The target is a kinase, or possibly one domain of it: MSQSQRFGAQHPQAAGPDAGHHPRAATLLLMVGLPGAGKTTRAKELAATHRALRLTPDHWMIPLFGDSTADGRRWVLEGRLISVALQALRLGTSVVLDYGLWSRDERSALRWLARSVGASCQVVYLPVDRDVQLARIAHRQETTPHQTFPMSEADLDAWREQFQVPDAAELDGGEIPTPPPGWPGWQEWAVDTWPSCTDS

The starting binder is a nanobody, numbered sequentially along its chain: QVKLQQSGGGLVQPGGSLRLSCAASESISNVPKMGWYRQAPGNQRELVATINIVGRERYADSVKGRFTISRDNAKNTVYLQMNNLEPGDTAVYYCNLKLFEYEYPRMTYWGQGTQVTVSS

The predicted pose of the binder on its target:
Amino acid sequence: MSQSQRFGAQHPQAAGPDAGHHPRAATLLLMVGLPGAGKTTRAKELAATHRALRLTPDHWMIPLFGDSTADGRRWVLEGRLISVALQALRLGTSVVLDYGLWSRDERSALRWLARSVGASCQVVYLPVDRDVQLARIAHRQETTPHQTFPMSEADLDAWREQFQVPDAAELDGGEIPTPPPGWPGWQEWAVDTWPSCTDS
Amino acid sequence: QVKLQQSGGGLVQPGGSLRLSCAASESISNVPKMGWYRQAPGNQRELVATINIVGRERYADSVKGRFTISRDNAKNTVYLQMNNLEPGDTAVYYCNLKLFEYEYPRMTYWGQGTQVTVSS
């Protein structure tokens, strides 16, 4: 059967640099919402629909470290998972990033990074009513106490105060704002925020 | 909830020095990013300096070589050493920390602000 391989009409056409800039080859889906919004359920649905790699820090924290409590390692892990996401996008595989992504700056940095590797980016916002959120958090504390930390209503209110609801430009894939004053670009902002997001 | 208590600051003549402190109510050893920002009247709050979890420091161009950010993990305190101060450094200075409080929440905490005035 070596003769059929010589008729290299079956060889994929070599992608030139311009062909590698097809912006719809892969999509980065950013899951955005407060705890209790249902991000994980929606992320699983989107991963199936888009045939996407789903990355959530919880899936990695417990197998790597034995628990999911905050100790700074989640921040480092988030950077490594961003690096994995960018590699998958370059290969044409869509990614669902299940991080919560409360700040507009975090979302803007990730939107910029996806575009920098030739991928599209979609912000998927899941709102949750305060009372629904409280009920879901209380249920999780009763049923999986080793995987959660006790939280007060004041904690939830502080979270809601800090959460920056995505605007129309973010939801529609529009213009990415410039970085905050003092930053030359979103890449520098991202590397400072997630220092482990580079391989070096 | 993390609380940030700032101290230091005040009035200084040009060429002088000040050291700002920002004491956190919890450990800062695993904090991914800490920083100092400043805001003059009528202006946006702007970056002065940051230090990240791997110890990489970043400075605004206007302060590079004059200001130094540092941290003392045993005291849960981040510092800004300000040398060779200029009238353009007059502002309210704010420290901040970005920290996981629990599971997913990513919280940004700000200090109360410290006035620095560099007079003629």

All structures and binding effects described here are computed rather than measured, and they may be mistaken.

How does the starting nanobody respond to P32V/I53L/E103G, one substitution in each CDR?

Predicted binding is improved, and this candidate becomes the running best. In CDR3, Glu103 sits close to the target's Asp58, pairing two negative charges. Gly103 removes that charge and makes a backbone hydrogen bond with target Arg74. Val32 keeps the proline's contact with target Trp75, and Leu53 now rests on the same ring. The binder's Asn30 and Thr50 lose their contacts with target Asp71 and Asp192, respectively. Relief of charge repulsion is a plausible explanation, but the three substitutions arrive together, so none can take the credit here.

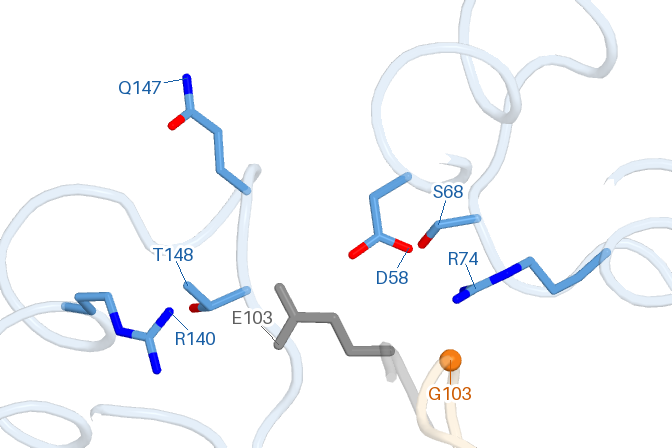
E103G is shown near target Asp58 and Arg74, with the old side chain in gray, the new residue in orange and target residues in blue. Here and below, any dashes link polar atoms that lie close in one sampled model; some don't hold up in repeat predictions, and the text doesn't count them.

What happens when V54F puts an aromatic ring in CDR2?

The candidate ranks about level with the running best, so Val54 stays. The valine lies against target Pro195, whereas phenylalanine reaches Trp75 and Val76 instead. Elsewhere, binder Met107 gains contact with target Trp102, and binder Asn52 loses its hydrogen bond to the backbone of target Asp192. The gains and losses may simply cancel.

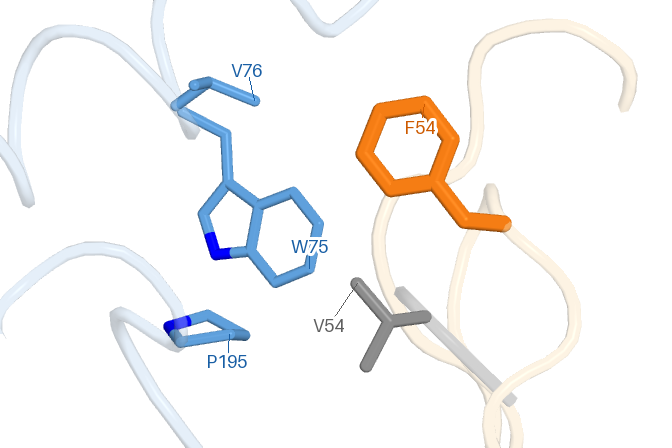
V54F is shown with target Trp75, Val76 and Pro195.

How does N52D/F100L/Y102F, with one substitution in CDR2 and two in CDR3, compare?

Predicted binding is essentially unchanged, and none of the three is kept. Asp52 gives up the hydrogen bond to the target's Asp192 backbone, while binder Lys33 picks one up there and loses its bond to target Thr193. Leu100 retains target Arg74 but no longer reaches Trp75. Phe102 meets target Phe149 as tyrosine does, suggesting that this contact needs no hydroxyl group.

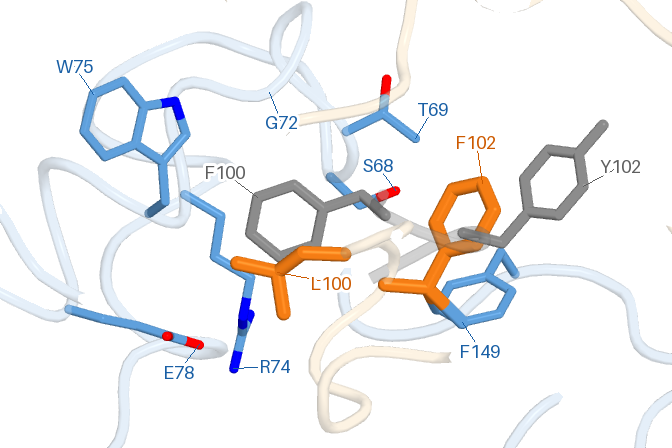
F100L and Y102F appear beside target Arg74, Trp75 and Phe149.

What does L53I, restoring the original CDR2 residue, do on its own?

Computed binding holds steady, and Leu53 remains. The isoleucine touches target Gly72 and Pro195 in place of Trp75, so these similar hydrophobic side chains appear to find equally useful resting places. This reversal suggests that the first candidate's gain owes more to P32V, E103G or both.

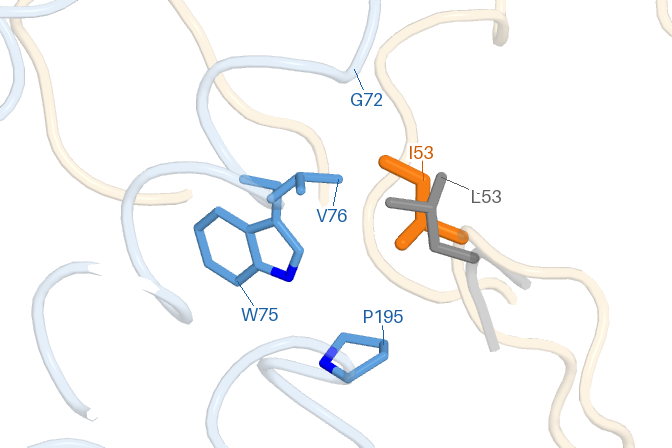
L53I is drawn among target Gly72, Trp75, Val76 and Pro195.

How does exchanging one positive side chain for another in CDR2, R56K, affect the ranking?

It leaves the ranking about where it is, and Arg56 is retained. The arginine only grazes target Val191, and lysine finds no lasting partner. With the charge preserved and so little contact involved, there is probably little to gain or lose.

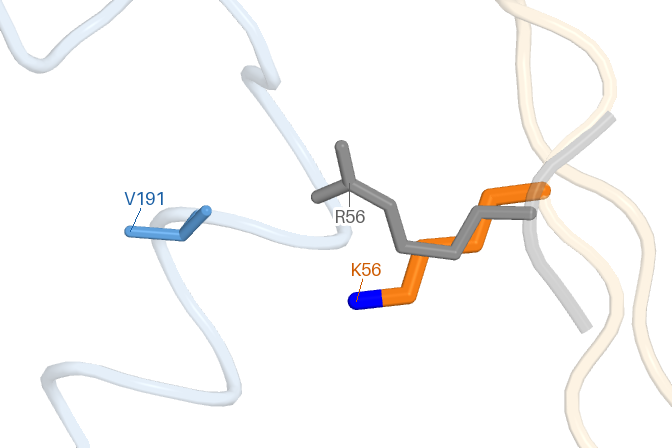
R56K is shown near target Val191.

What follows from N30P, which places a proline in CDR1?

The candidate performs much like the running best in silico and is not adopted. Asn30 makes only glancing contact with target Asp71, while the proline ring settles against both Asp71 and Gly72. Extra contact with this target loop does not, in this case, bring a predicted advantage.

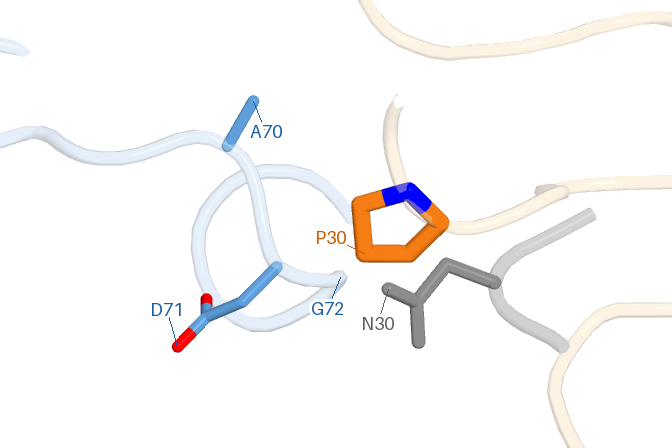
N30P appears alongside target Ala70, Asp71 and Gly72.

Where does V32E/L53N/T108S, spanning all three CDRs, rank?

It roughly ties with the running best, which stays in place. Glu32 still leans on target Trp75 despite its charge. Asn53 also keeps that contact and adds a hydrogen bond to the backbone of target Gly72. Ser108 preserves the backbone hydrogen bond with target Gln162, while binder Met107 loses touch with target Ala158. Positions 32 and 53 seem to tolerate polar side chains beside the target's tryptophan.

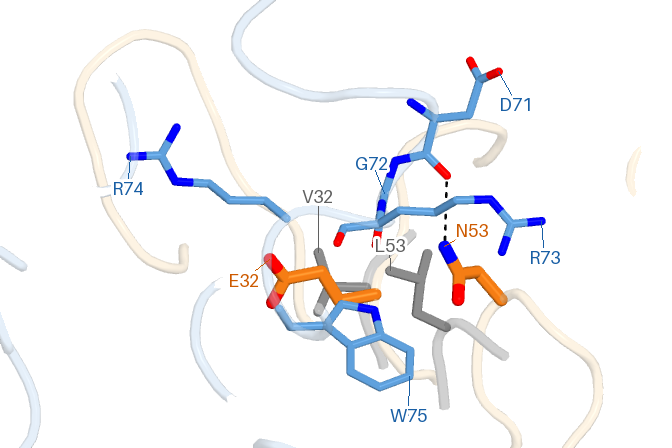
L53N and V32E are shown near target Gly72 and Trp75, with the old binder laid onto the new pose.

What is the effect of T108N in CDR3?

No appreciable change in affinity is expected, so Thr108 stays. Asparagine maintains the backbone hydrogen bond with target Gln162, just as threonine and serine do. A bond made through the main chain would explain why these side chains are interchangeable. Meanwhile, binder Phe100 gains contact with target Ala70, and binder Met107 parts from target Ala158.

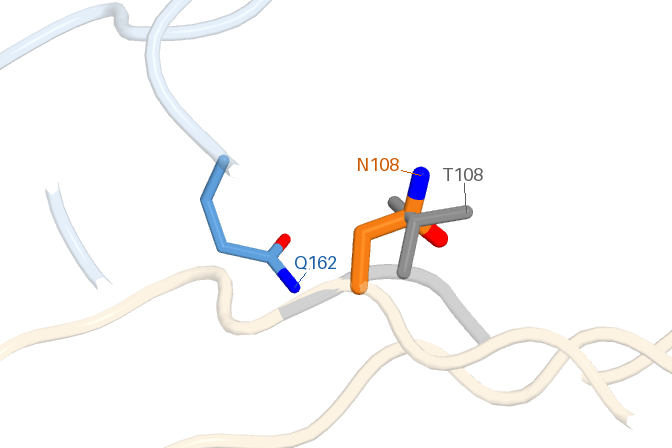
T108N is drawn next to target Gln162.

How does the nanobody fare with V32F, a larger side chain in CDR1?

Predicted binding stays about the same, and Val32 is kept. Both side chains lie against target Trp75, and the only added contact is between binder Tyr102 and target Ser68. Two aromatic rings can pack well together, but here the modelled pairing offers no clear benefit over a small branched side chain.

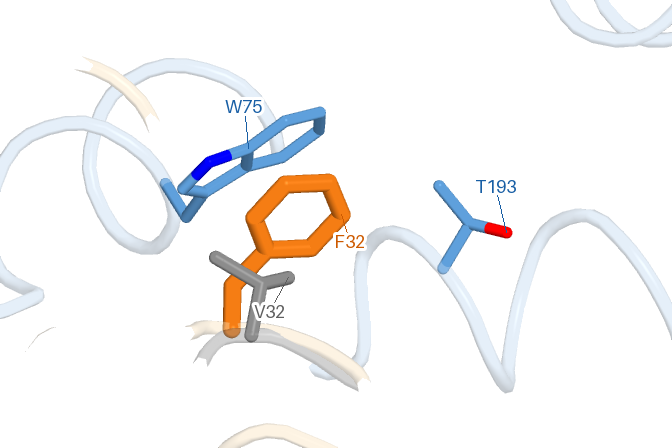
V32F is shown with target Trp75 and Thr193.

What comes of N52V/L53M/R58I, which makes CDR2 more hydrophobic?

This candidate underperforms in silico and is set aside. Val52 touches target Pro195, but its side chain cannot form asparagine's hydrogen bond to the Asp192 backbone. Met53 contacts target Asp71 instead of Trp75, and Ile58 loses the arginine's packing against target Trp183 without finding a replacement. Binder Lys33 also loses its hydrogen bond to target Thr193. Loosening several neighboring contacts may account for the decline, although no single substitution can be blamed.

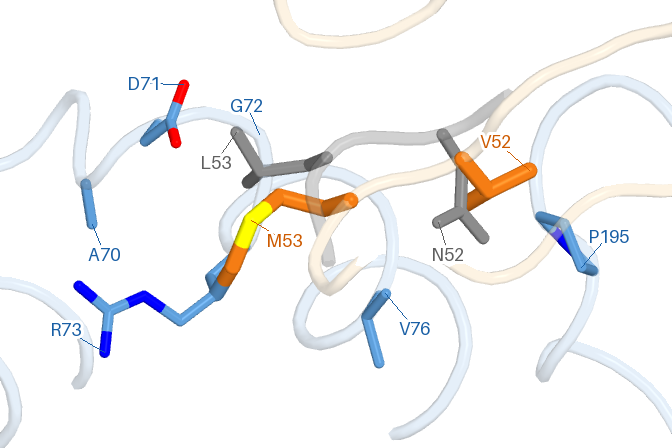
N52V and L53M appear near target Asp71 and Pro195, with the old binder superimposed on the new pose.

What happens when Y102G removes an aromatic side chain from CDR3?

Computed binding hardly moves, and the running best keeps Tyr102. The tyrosine rests against target Phe149, which glycine scarcely reaches, while binder Leu53 gains contact with target Gly72. The aromatic pairing apparently contributes little, or its loss is offset elsewhere.

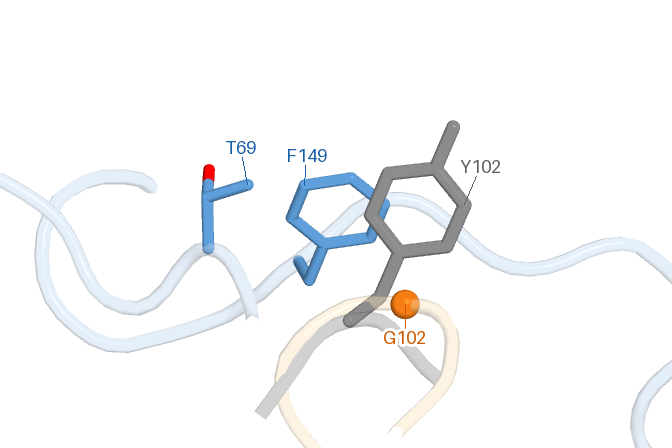
Y102G is shown beside target Thr69 and Phe149.

How does R106T, trading a long charged CDR3 side chain for a short polar one, turn out?

It outperforms the running best in silico and takes its place. Arg106 lies against target Trp75 and forms salt bridges with Glu78 and Glu106. Threonine gives up both bridges, but keeps the Trp75 contact and hydrogen-bonds to target Glu106. Binder Arg58 gains a hydrogen bond to the backbone of target Gly182, and binder Met107 gains target Trp102 while losing Ala158. Burying and immobilizing an arginine has a cost, so a compact hydrogen-bonding residue may suit this spot better.

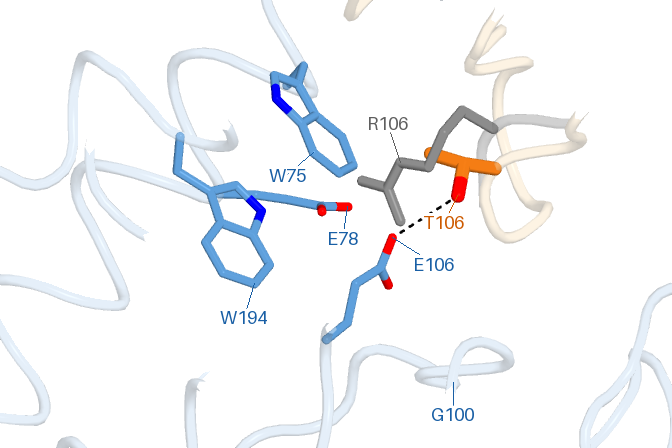
R106T is drawn among target Trp75, Glu78 and Glu106.

With Thr106 in place, what does V32I in CDR1 do?

Predicted binding is about unchanged, so the valine remains. Isoleucine touches target Trp75, as does every residue tried at this position. In CDR3, Tyr102 gains target Arg74, Tyr104 loses target Pro35, and Pro105 exchanges target Gly100 and Trp102 for Trp159. These shifts have no clear net effect.

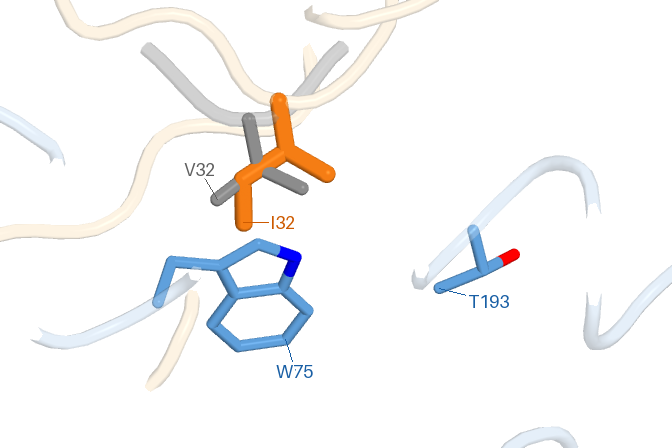
V32I appears with target Trp75 and Thr193.

What is the result of N52R, which brings a long, positive side chain into CDR2?

Computed binding goes down sharply, and the substitution is dropped. Arg52 keeps the hydrogen bond to the target's Asp192 backbone, adds one to the Thr193 backbone and touches Pro195. However, binder Lys33 loses its packing against target Asp192 and its bond to Thr193, and binder Val54 comes away from target Pro195. The bulky arginine may crowd its neighbors. Similar losses are tolerated in the candidate containing Asp52, though, so contacts alone do not explain the size of the fall.

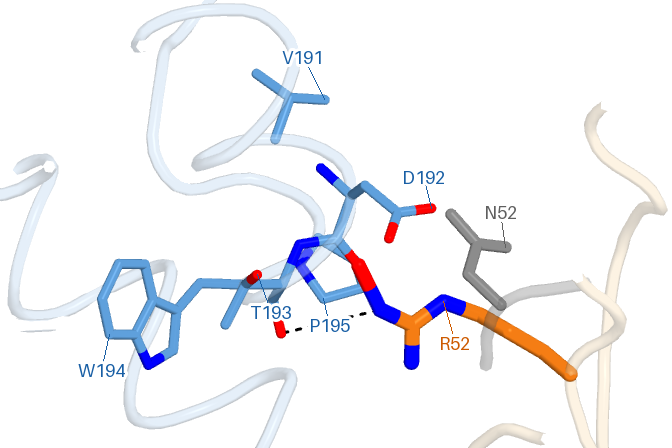
N52R is shown against target Asp192, Thr193 and Pro195.

How does a negative charge in CDR3, introduced by Y102D, play out?

The candidate ranks about the same as the running best and is not carried forward. Tyr102 touches target Ser68, Ala70 and Phe149, whereas aspartate touches only Thr69. Together with the glycine result, this suggests that binder position 102 does not need an aromatic ring.

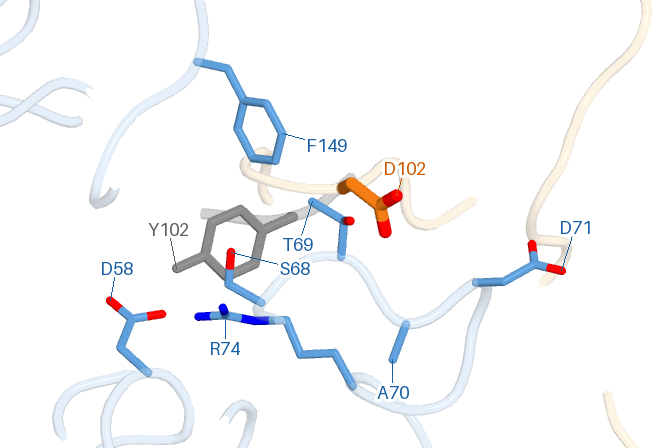
Y102D is drawn near target Ser68, Thr69, Ala70 and Phe149.

What does P105G, exchanging a rigid CDR3 residue for a flexible one, mean for binding?

It is expected to enhance affinity greatly, and the candidate becomes the running best. Pro105 presses against target Gly100 and Trp102, while glycine only brushes Trp102. Binder Met107 regains target Ala158, and binder Lys33 loses its packing against target Asp192. These contacts do not explain so large a gain. One possibility is that glycine permits backbone angles forbidden to proline, letting the loop settle with less strain.

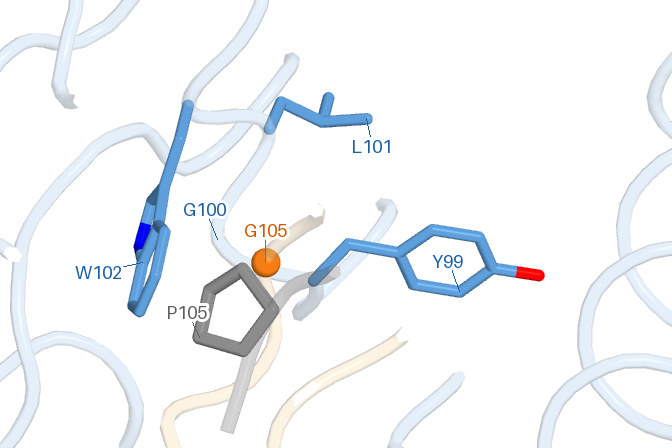
P105G is shown beside target Gly100, Leu101 and Trp102.

How does Y104V, between the two CDR3 glycines, compare?

Predicted binding is reduced, so Tyr104 stays. The tyrosine lightly touches target Asp58, Arg74, Gly100, Leu101 and Trp102, while valine packs against Trp102, Phe149 and Trp159. Binder Phe100 loses target Glu78, binder Tyr102 trades target Phe149 for Ser68, and binder Leu53 regains target Trp75. Valine may draw the loop into a less favorable arrangement, despite its own closer hydrophobic contacts.

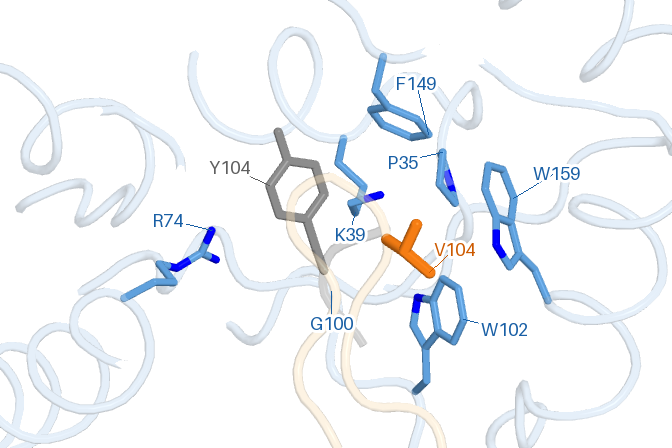
Y104V appears among target Arg74, Trp102, Phe149 and Trp159.

The best design overall carries P32V/I53L/E103G/P105G/R106T, ranks far better than the starting nanobody and has a confidently predicted interface: QVKLQQSGGGLVQPGGSLRLSCAASESISNVVKMGWYRQAPGNQRELVATINLVGRERYADSVKGRFTISRDNAKNTVYLQMNNLEPGDTAVYYCNLKLFEYGYGTMTYWGQGTQVTVSS

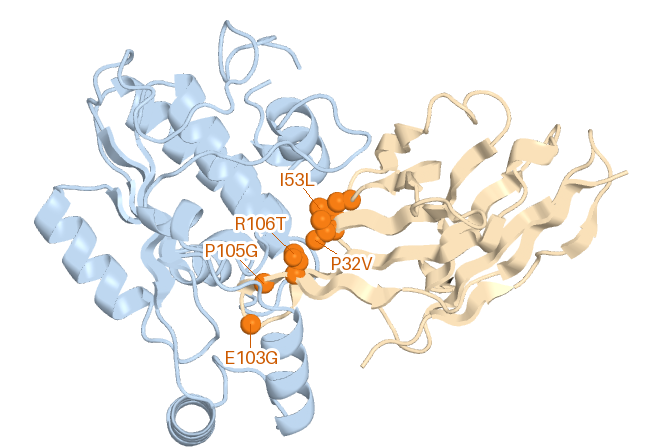
The whole final complex shows the target in pale blue and the binder in pale orange, with side chains that differ from the start as orange spheres.

The predictions favor a binder that surrounds the target's Trp75, here with Val32, Phe100 and Thr106. Binder position 32 accepts varied side chains, while position 106 does better with a short polar threonine than with arginine. That threonine hydrogen-bonds to target Glu106, which also forms a salt bridge with binder Lys98. The binder's hydrophobic Met107 lies against target Trp102, Ala158, Trp159 and Gln162, and position 108 adds a backbone hydrogen bond with any of the small polar residues tried.

At a second patch, binder Lys33 and Asn52 supply a positive charge and hydrogen bonds for target Asp192 and Thr193. Binder Val54 covers target Pro195, and binder Arg58 engages target Gly182, Trp183 and Glu188. The modelled results favor keeping position 52 small and polar, avoiding both arginine there and the combined hydrophobic replacement of positions 52, 53 and 58.

Within CDR3, the predictions most clearly favor glycine over proline at 105, along with tyrosine over valine at 104. Less certainly, they favor keeping negative charge at binder position 103 away from target Asp58. Binder positions 30, 53, 54, 56 and 102 allow some latitude, and added contacts there bring no predicted gain in the substitutions tested singly.